Scientist: The target is bacterial large ribosomal subunit protein bL17: MRHNKKKITLGREKKPREAMFRNLAQSLILHGNIRTTQAKAKALRGVIEPLITIAKKADGLTARRQIQAVLYTDEAINKLVKEVGSKYKDRQGGYTRVIKLPPRKNDGALMARIELV

The starting nanobody, numbered sequentially, is: QVQLVESGGGLVQAGGSLRLSCAASERTDGIYGMGWFRQAPGKEREFVAAIYRFFGLTDYADSVKGRFTISRDNNKNTISLQMNSLKPEDTAVYYCAAQDEISTLRSEDSVDHWGQGTQVTVSS

Predicted structure:
């Protein structure tokens, strides 16, 4: 008799998909907008908004370490610090906009475009 | 509705330490940032520290950087503020703050939920 292991869903990942959000954050910084699901766009705002705030302050080693926890190419890091941070210097949040898009044809997924304002 | 309850305030000598805690009344999966503001007598409420939901991102006011550490208990709706090397200038009412709309927590206008405040008094 085969032992029933716990359903594989009971061993689900304990951590969020940080690698995916890191890649989405890279793309958003480099390109200014991306298309994704509405759920991912909403969650990505929770990464990008604090990250831009941190980049604006240029507060040394701690800021660099935090930026590198999210962005992993010199191009994206430099754009965040030198261009994006400067652009929003006088703005207190609201650096992103989420625009709802038509559902995806294949599966009806709720889609959105997230963009830097 | 999220209710925030602070604890850990009190009287301490200059150079001493305190640890503040803030517990949220319900799960925080809709909360994207939590943090602390403070208000000294006769002054505007000012940002102290924030911790954000993803990647462990934190932010500190320049006046407290290197002395204060914000942290979150991953299995609870609780944040803490470890305050070291306290100065008389740190005397204030400390307010826990949370936002459920995504923005930076640097401005009090971005705060969706406030605690009642806890007094911290640093004597000379």
């Amino acid at each position: 008799m085969r032992h029933n292991k716990k359903k594989i869903t009971l061993g689900r990942e304990k951590k969020p998909r940080e690698a995916m959000f890191r890649n989405l954050a890279q793309s958003l910084i480099l390109h200014g907008n991306i298309r994704t699901t509405q759920a991912k766009a909403k969650a990505l705002r929770g990464v990008i908004e604090p990250l831009i705030t941190i980049a604006k302050k240029a507060d040394g080693l701690t800021a660099r370490r935090q930026i590198q926890a999210v962005l992993y190419t010199d191009e994206a890091i430099n754009k965040l610090v030198k261009e994006v941070g400067s652009k929003y210097k006088d703005r207190q949040g609201g650096y992103t906009r989420v625009i709802k898009l038509p559902p995806r044809k294949n599966d009806g997924a709720l889609m959105a475009r997230i963009e830097l304002v | 509705q999220v209710q925030l309850v602070e604890s850990g305030g009190g009287l301490v000598q200059a150079g001493g330490s305190l640890r503040l805690s803030c517990a949220a009344s319900e799960r925080t999966d809709g909360i994207y940032g939590m943090g602390w503001f403070r208000q000294a007598p006769g002054k505007e409420r000012e940002f102290v520290a924030a911790i954000y939901r993803f990647f462990g991102l934190t932010d500190y006011a320049d006046s407290v950087k290197g002395r204060f550490t914000i942290s979150r208990d991953n299995n609870k709706n609780t944040i803490s503020l470890q305050m070291n090397s306290l100065k008389p200038e740190d005397t204030a009412v400390y307010y826990c703050a949370a936002q459920d709309e995504i923005s930076t927590l640097r401005s009090e206008d971005s705060v969706d939920h406030w605690g009642q405040g806890t007094q911290v008094t640093v004597s000379s």

Colleague: All structures and outcomes here are model predictions, untested by experiment.

Scientist: Judge the candidate swapping the binder's leucine 57 to alanine, threonine 58 to alanine, aspartate 59 to tryptophan and serine 103 to leucine: does predicted binding drop?

Colleague: Yes, sharply, and no reliable pose emerges. Originally, Leu57 meets the target's Leu51, Ile54 and Gln66, Thr58 hydrogen-bonds to Gln66, and Asp59 pairs with Lys57. Disturbing them together may cost too much.

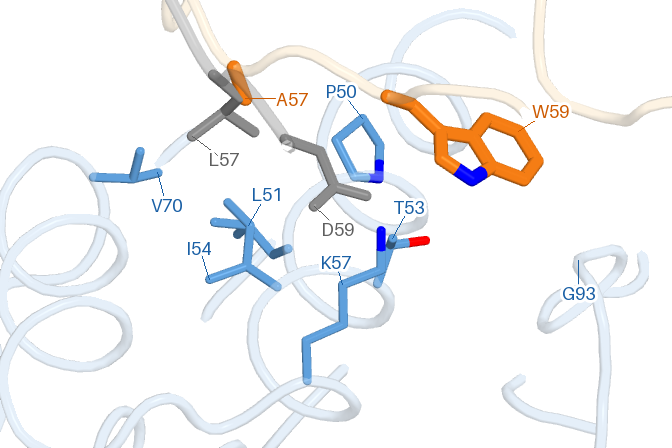
Leucine 57 to alanine and aspartate 59 to tryptophan, old side chains gray and new orange, with the target's Leu51, Ile54 and Lys57 in blue. In every panel, a dashed line is a polar contact in that particular model; the text goes by what most predictions agree on, which may be fewer bonds.

Scientist: True or false: isoleucine 102 to asparagine in CDR3 would boost predicted affinity.

Colleague: True, it goes up. Asn102 stays against the target's Arg45 and Gly46, gives up Glu49, and trades a backbone hydrogen bond with Arg45 for a bond to Lys42's backbone, which may explain the gain. It carries forward.

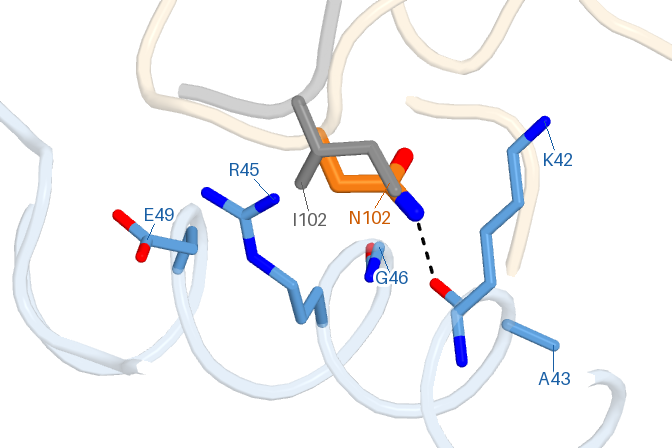
Isoleucine 102 to asparagine, with the target's Lys42, Arg45 and Gly46.

Scientist: Do tyrosine 32 to asparagine, glycine 33 to alanine, asparagine 102 to proline and serine 103 to glycine improve on the running best?

Colleague: Yes, a predicted improvement, and all are kept. Pro102 rests against the target's Lys42 and Arg45 without that hydrogen bond, while the others make little or no contact. Proline's rigidity beside glycine's flexibility may shape CDR3 favorably, but no swap is isolated.

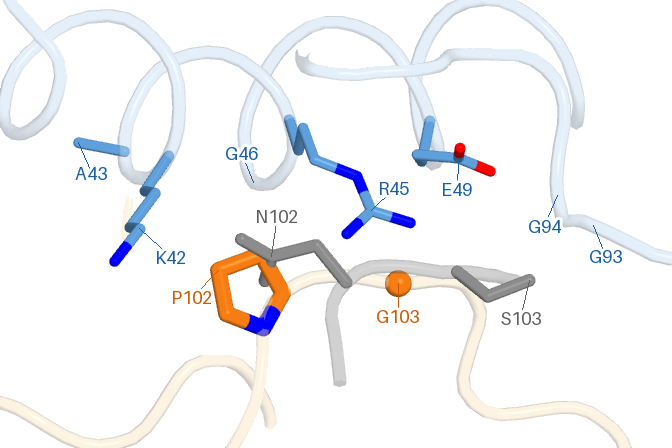
Asparagine 102 to proline and serine 103 to glycine, with the target's Lys42, Arg45 and Glu49.

Scientist: Judge asparagine 32 to arginine, alanine 33 to glycine, proline 102 to serine and glycine 103 to serine: does predicted binding drop?

Colleague: Yes, it drops. Arg32 reaches the target's Ala43, and Ser103 meets Glu49 and bonds to Gly94's backbone, but Ser102 lets go of Lys42 and Arg45. That loss may outweigh the gains.

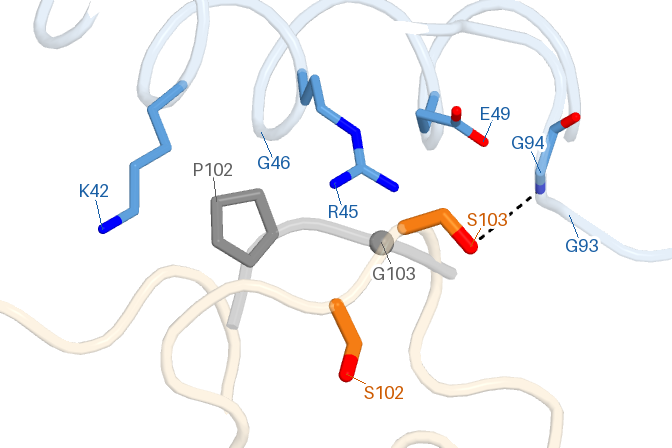
Glycine 103 to serine and proline 102 to serine, with the target's Lys42, Arg45, Glu49 and Gly94.

Scientist: True or false: phenylalanine 54 to proline in CDR2 would raise predicted affinity.

Colleague: False; it falls steeply. Phe54 lies against the target's Phe21 and Val47, whereas proline reaches only Val47. It probably sacrifices hydrophobic burial and may strain the loop.

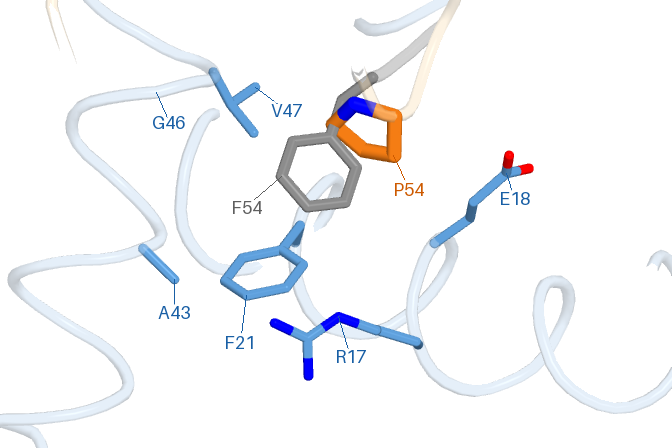
Phenylalanine 54 to proline, with the target's Phe21 and Val47.

Scientist: Is glycine 56 to aspartate an improvement over the running best?

Colleague: No, it's predicted to be on par, so glycine stays. Either residue only grazes the target's Gln66, so the charge seems to have little to engage.

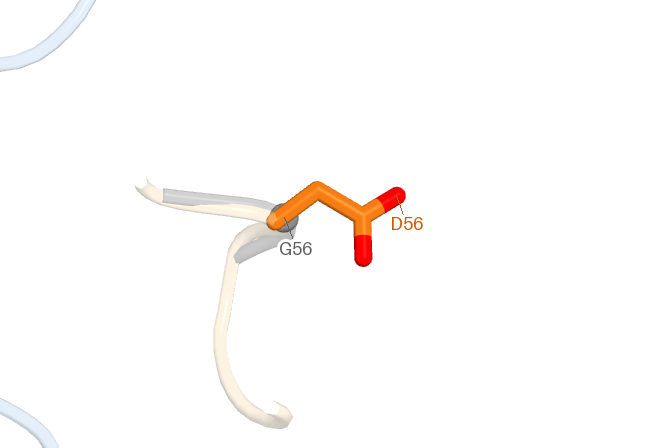
Glycine 56 to aspartate, with no target residue near enough to draw.

Scientist: Judge tyrosine 52 to arginine, phenylalanine 54 to tyrosine, aspartate 59 to tyrosine and glycine 103 to glutamine: does predicted binding drop?

Colleague: Yes, heavily, with no trustworthy pose. Tyr52 normally covers the target's Pro50, and Phe54 its Phe21 and Val47. Charge and a hydroxyl may suit those nonpolar surfaces poorly, though any of the swaps could contribute.

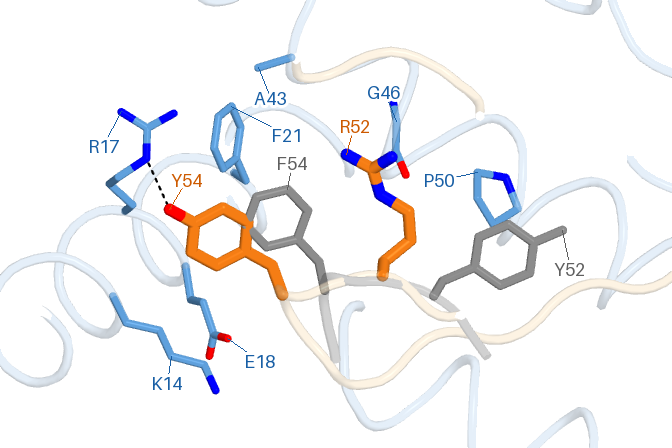
Phenylalanine 54 to tyrosine and tyrosine 52 to arginine, with the target's Phe21 and Pro50.

Scientist: True or false: tyrosine 52 to histidine, glycine 56 to proline, threonine 58 to valine and proline 102 to glycine would boost predicted affinity.

Colleague: False; it plunges, and the binder shifts. His52 meets the target's Val47 instead of Pro50, Pro56 touches Ala69, Val58 loses the hydrogen bonds to Gln66, and Gly102 makes only faint contact. Phe54 also leaves the target's Phe21 and Val47, so the damage appears widespread.

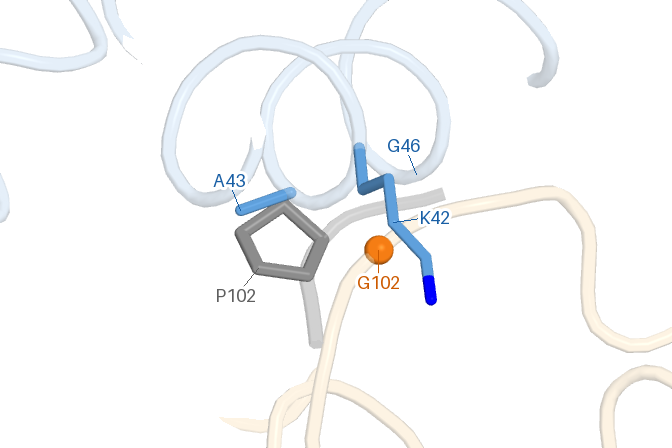
Proline 102 to glycine, the old binder overlaid on the new pose, with the target's Lys42, Ala43 and Gly46.

Scientist: Does threonine 104 to valine in CDR3 improve on the running best?

Colleague: Yes, predicted binding improves, and valine carries forward. Threonine hydrogen-bonds to the target's Thr53; valine, similarly shaped but nonpolar, nestles among Glu49, Thr53 and Gly93. That broader fit seems worth more than the bond.

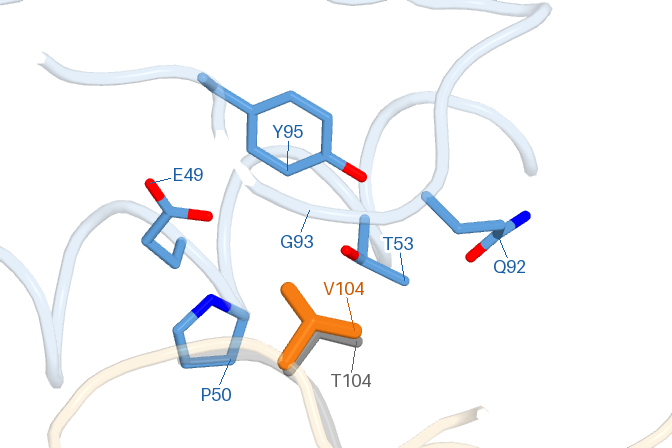
Threonine 104 to valine, with the target's Glu49, Thr53 and Gly93.

Scientist: Judge phenylalanine 55 to tryptophan, glutamate 101 to leucine, proline 102 to leucine and arginine 106 to tyrosine: does predicted binding drop?

Colleague: Yes, greatly. Trp55 keeps phenylalanine's partners and adds a bond to the target's Ala69 backbone, and Tyr106 leans on Gln92. But Leu101 forfeits a salt bridge to the target's Lys42, Leu102 scarcely engages, and the binder's Asp62 loses the target's Lys57. Those losses plausibly dominate.

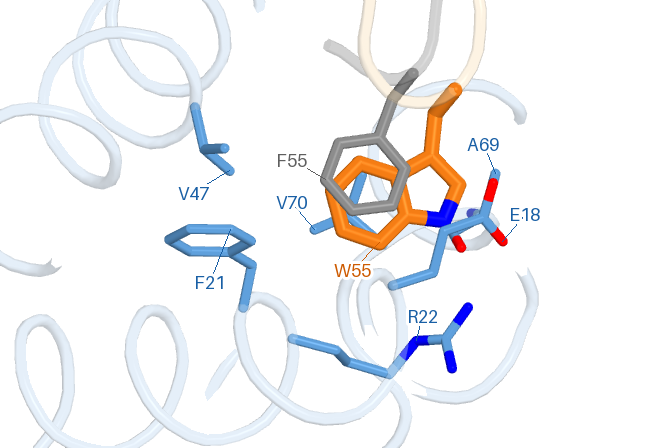
Phenylalanine 55 to tryptophan, with the target's Phe21, Val47, Ala69 and Val70.

Scientist: True or false: proline 102 to glutamine alone would raise predicted affinity.

Colleague: False; it goes down. Glutamine retains the target's Arg45 and Gly46 but loses Lys42. Since asparagine helped earlier while reaching Lys42, that contact or loop shape probably matters more than polarity.

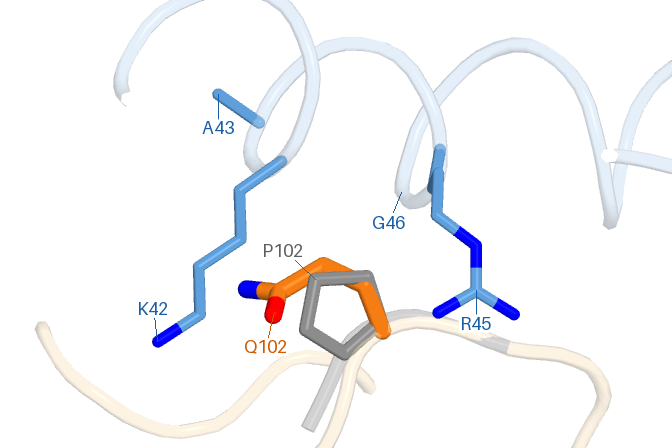
Proline 102 to glutamine, with the target's Lys42, Arg45 and Gly46.

Scientist: Is arginine 106 to asparagine an improvement?

Colleague: No, it's predicted to be level, so arginine stays. Both merely brush the target's Gln92. Meanwhile, the target's Lys57 switches partners from the binder's Asp62 to its Asp59 and Tyr60, apparently an even trade.

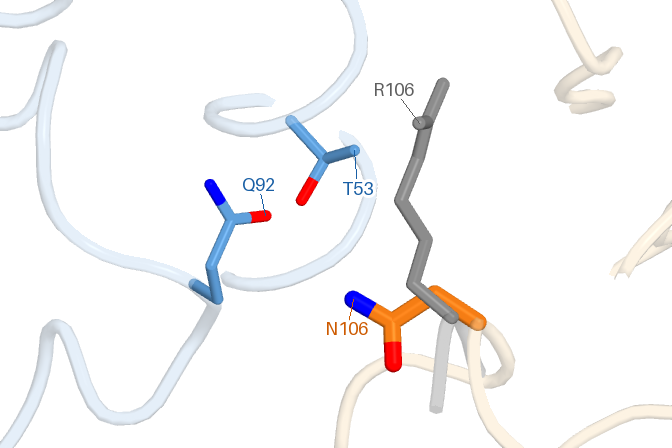
Arginine 106 to asparagine, with the target's Thr53 and Gln92.

Scientist: Judge phenylalanine 54 to leucine, phenylalanine 55 to leucine, threonine 58 to isoleucine and glutamate 101 to glutamine: does predicted binding drop?

Colleague: No, it holds steady, and the running best stands. Leu54 still reaches the target's Phe21 and Val47, and Leu55 its Glu18, Val47 and Val70. Ile58 keeps the backbone bond to Gln66, and Gln101 hydrogen-bonds to Lys42 in place of the salt bridge. Each seems to preserve enough of its role.

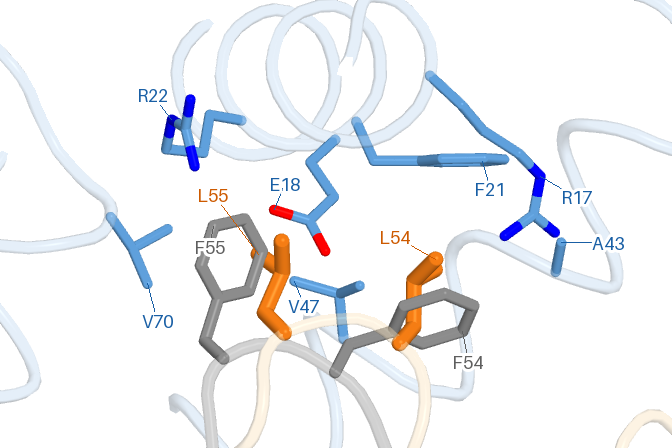
Phenylalanine 55 to leucine and phenylalanine 54 to leucine, with the target's Phe21, Val47 and Val70.

Scientist: True or false: tyrosine 52 to isoleucine, leucine 57 to glycine, aspartate 59 to asparagine and glutamate 101 to methionine would boost predicted affinity.

Colleague: False; it falls a long way, leaving no dependable pose. Glycine removes the side chain that fits against the target's Pro50, Leu51 and Ile54, and methionine cannot form a salt bridge with Lys42. Either could hurt, as could the other swaps.

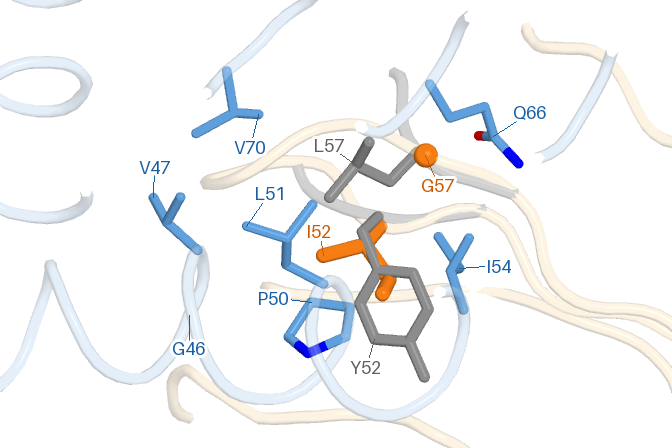
Leucine 57 to glycine and tyrosine 52 to isoleucine, overlaid on the earlier pose, with the target's Pro50, Leu51 and Ile54.

Scientist: Does valine 104 to proline improve on the running best?

Colleague: No, it's a large predicted step backward. Proline keeps the target's Gly93 but loses Glu49 and Thr53, and the binder's Leu57 slips off Leu51. The ring may bend CDR3 unfavorably here.

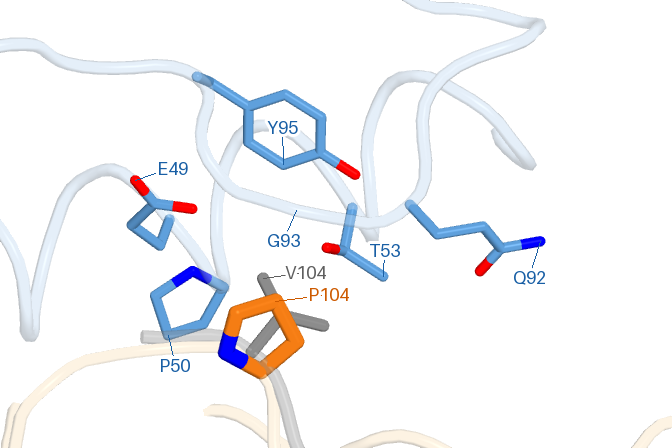
Valine 104 to proline, with the target's Glu49, Thr53 and Gly93.

Scientist: Which design is best overall?

Colleague: The one carrying Asn32, Ala33, Pro102, Gly103 and Val104. It has a confidently modelled interface and is predicted to bind far better than the start: QVQLVESGGGLVQAGGSLRLSCAASERTDGINAMGWFRQAPGKEREFVAAIYRFFGLTDYADSVKGRFTISRDNNKNTISLQMNSLKPEDTAVYYCAAQDEPGVLRSEDSVDHWGQGTQVTVSS

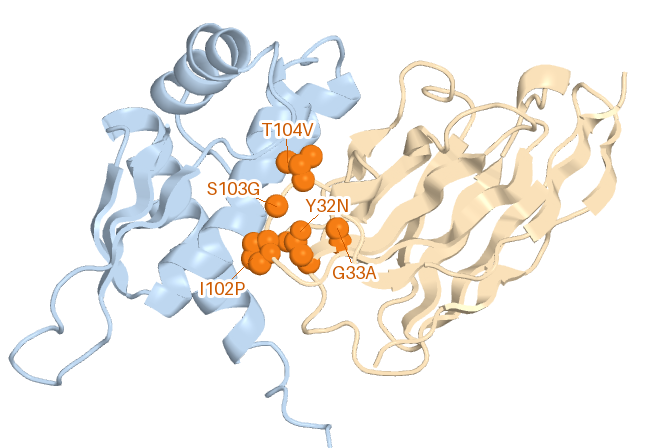
The final complex, target pale blue and binder pale orange, with side chains that differ from the start as orange spheres.

Scientist: So what does this target want?

Colleague: The predictions favor hydrophobic CDR2 side chains against its helices: Tyr52 on the target's Pro50, phenylalanine or perhaps leucine at 54 and 55 around Phe21, Val47 and Val70, and Leu57 against Leu51 and Ile54. Binder position 58 holds the target's Gln66 through its backbone, while framework Asp62 and Lys65 pair with the target's Lys57 and Asp59.

In CDR3, they favor glutamate or perhaps glutamine at 101 and proline at 102, both engaging the target's Lys42, and valine at 104 against Glu49 and Thr53. They disfavor proline at 54 or 104, glutamine at 102, and combinations that strip Leu57 or replace Tyr52.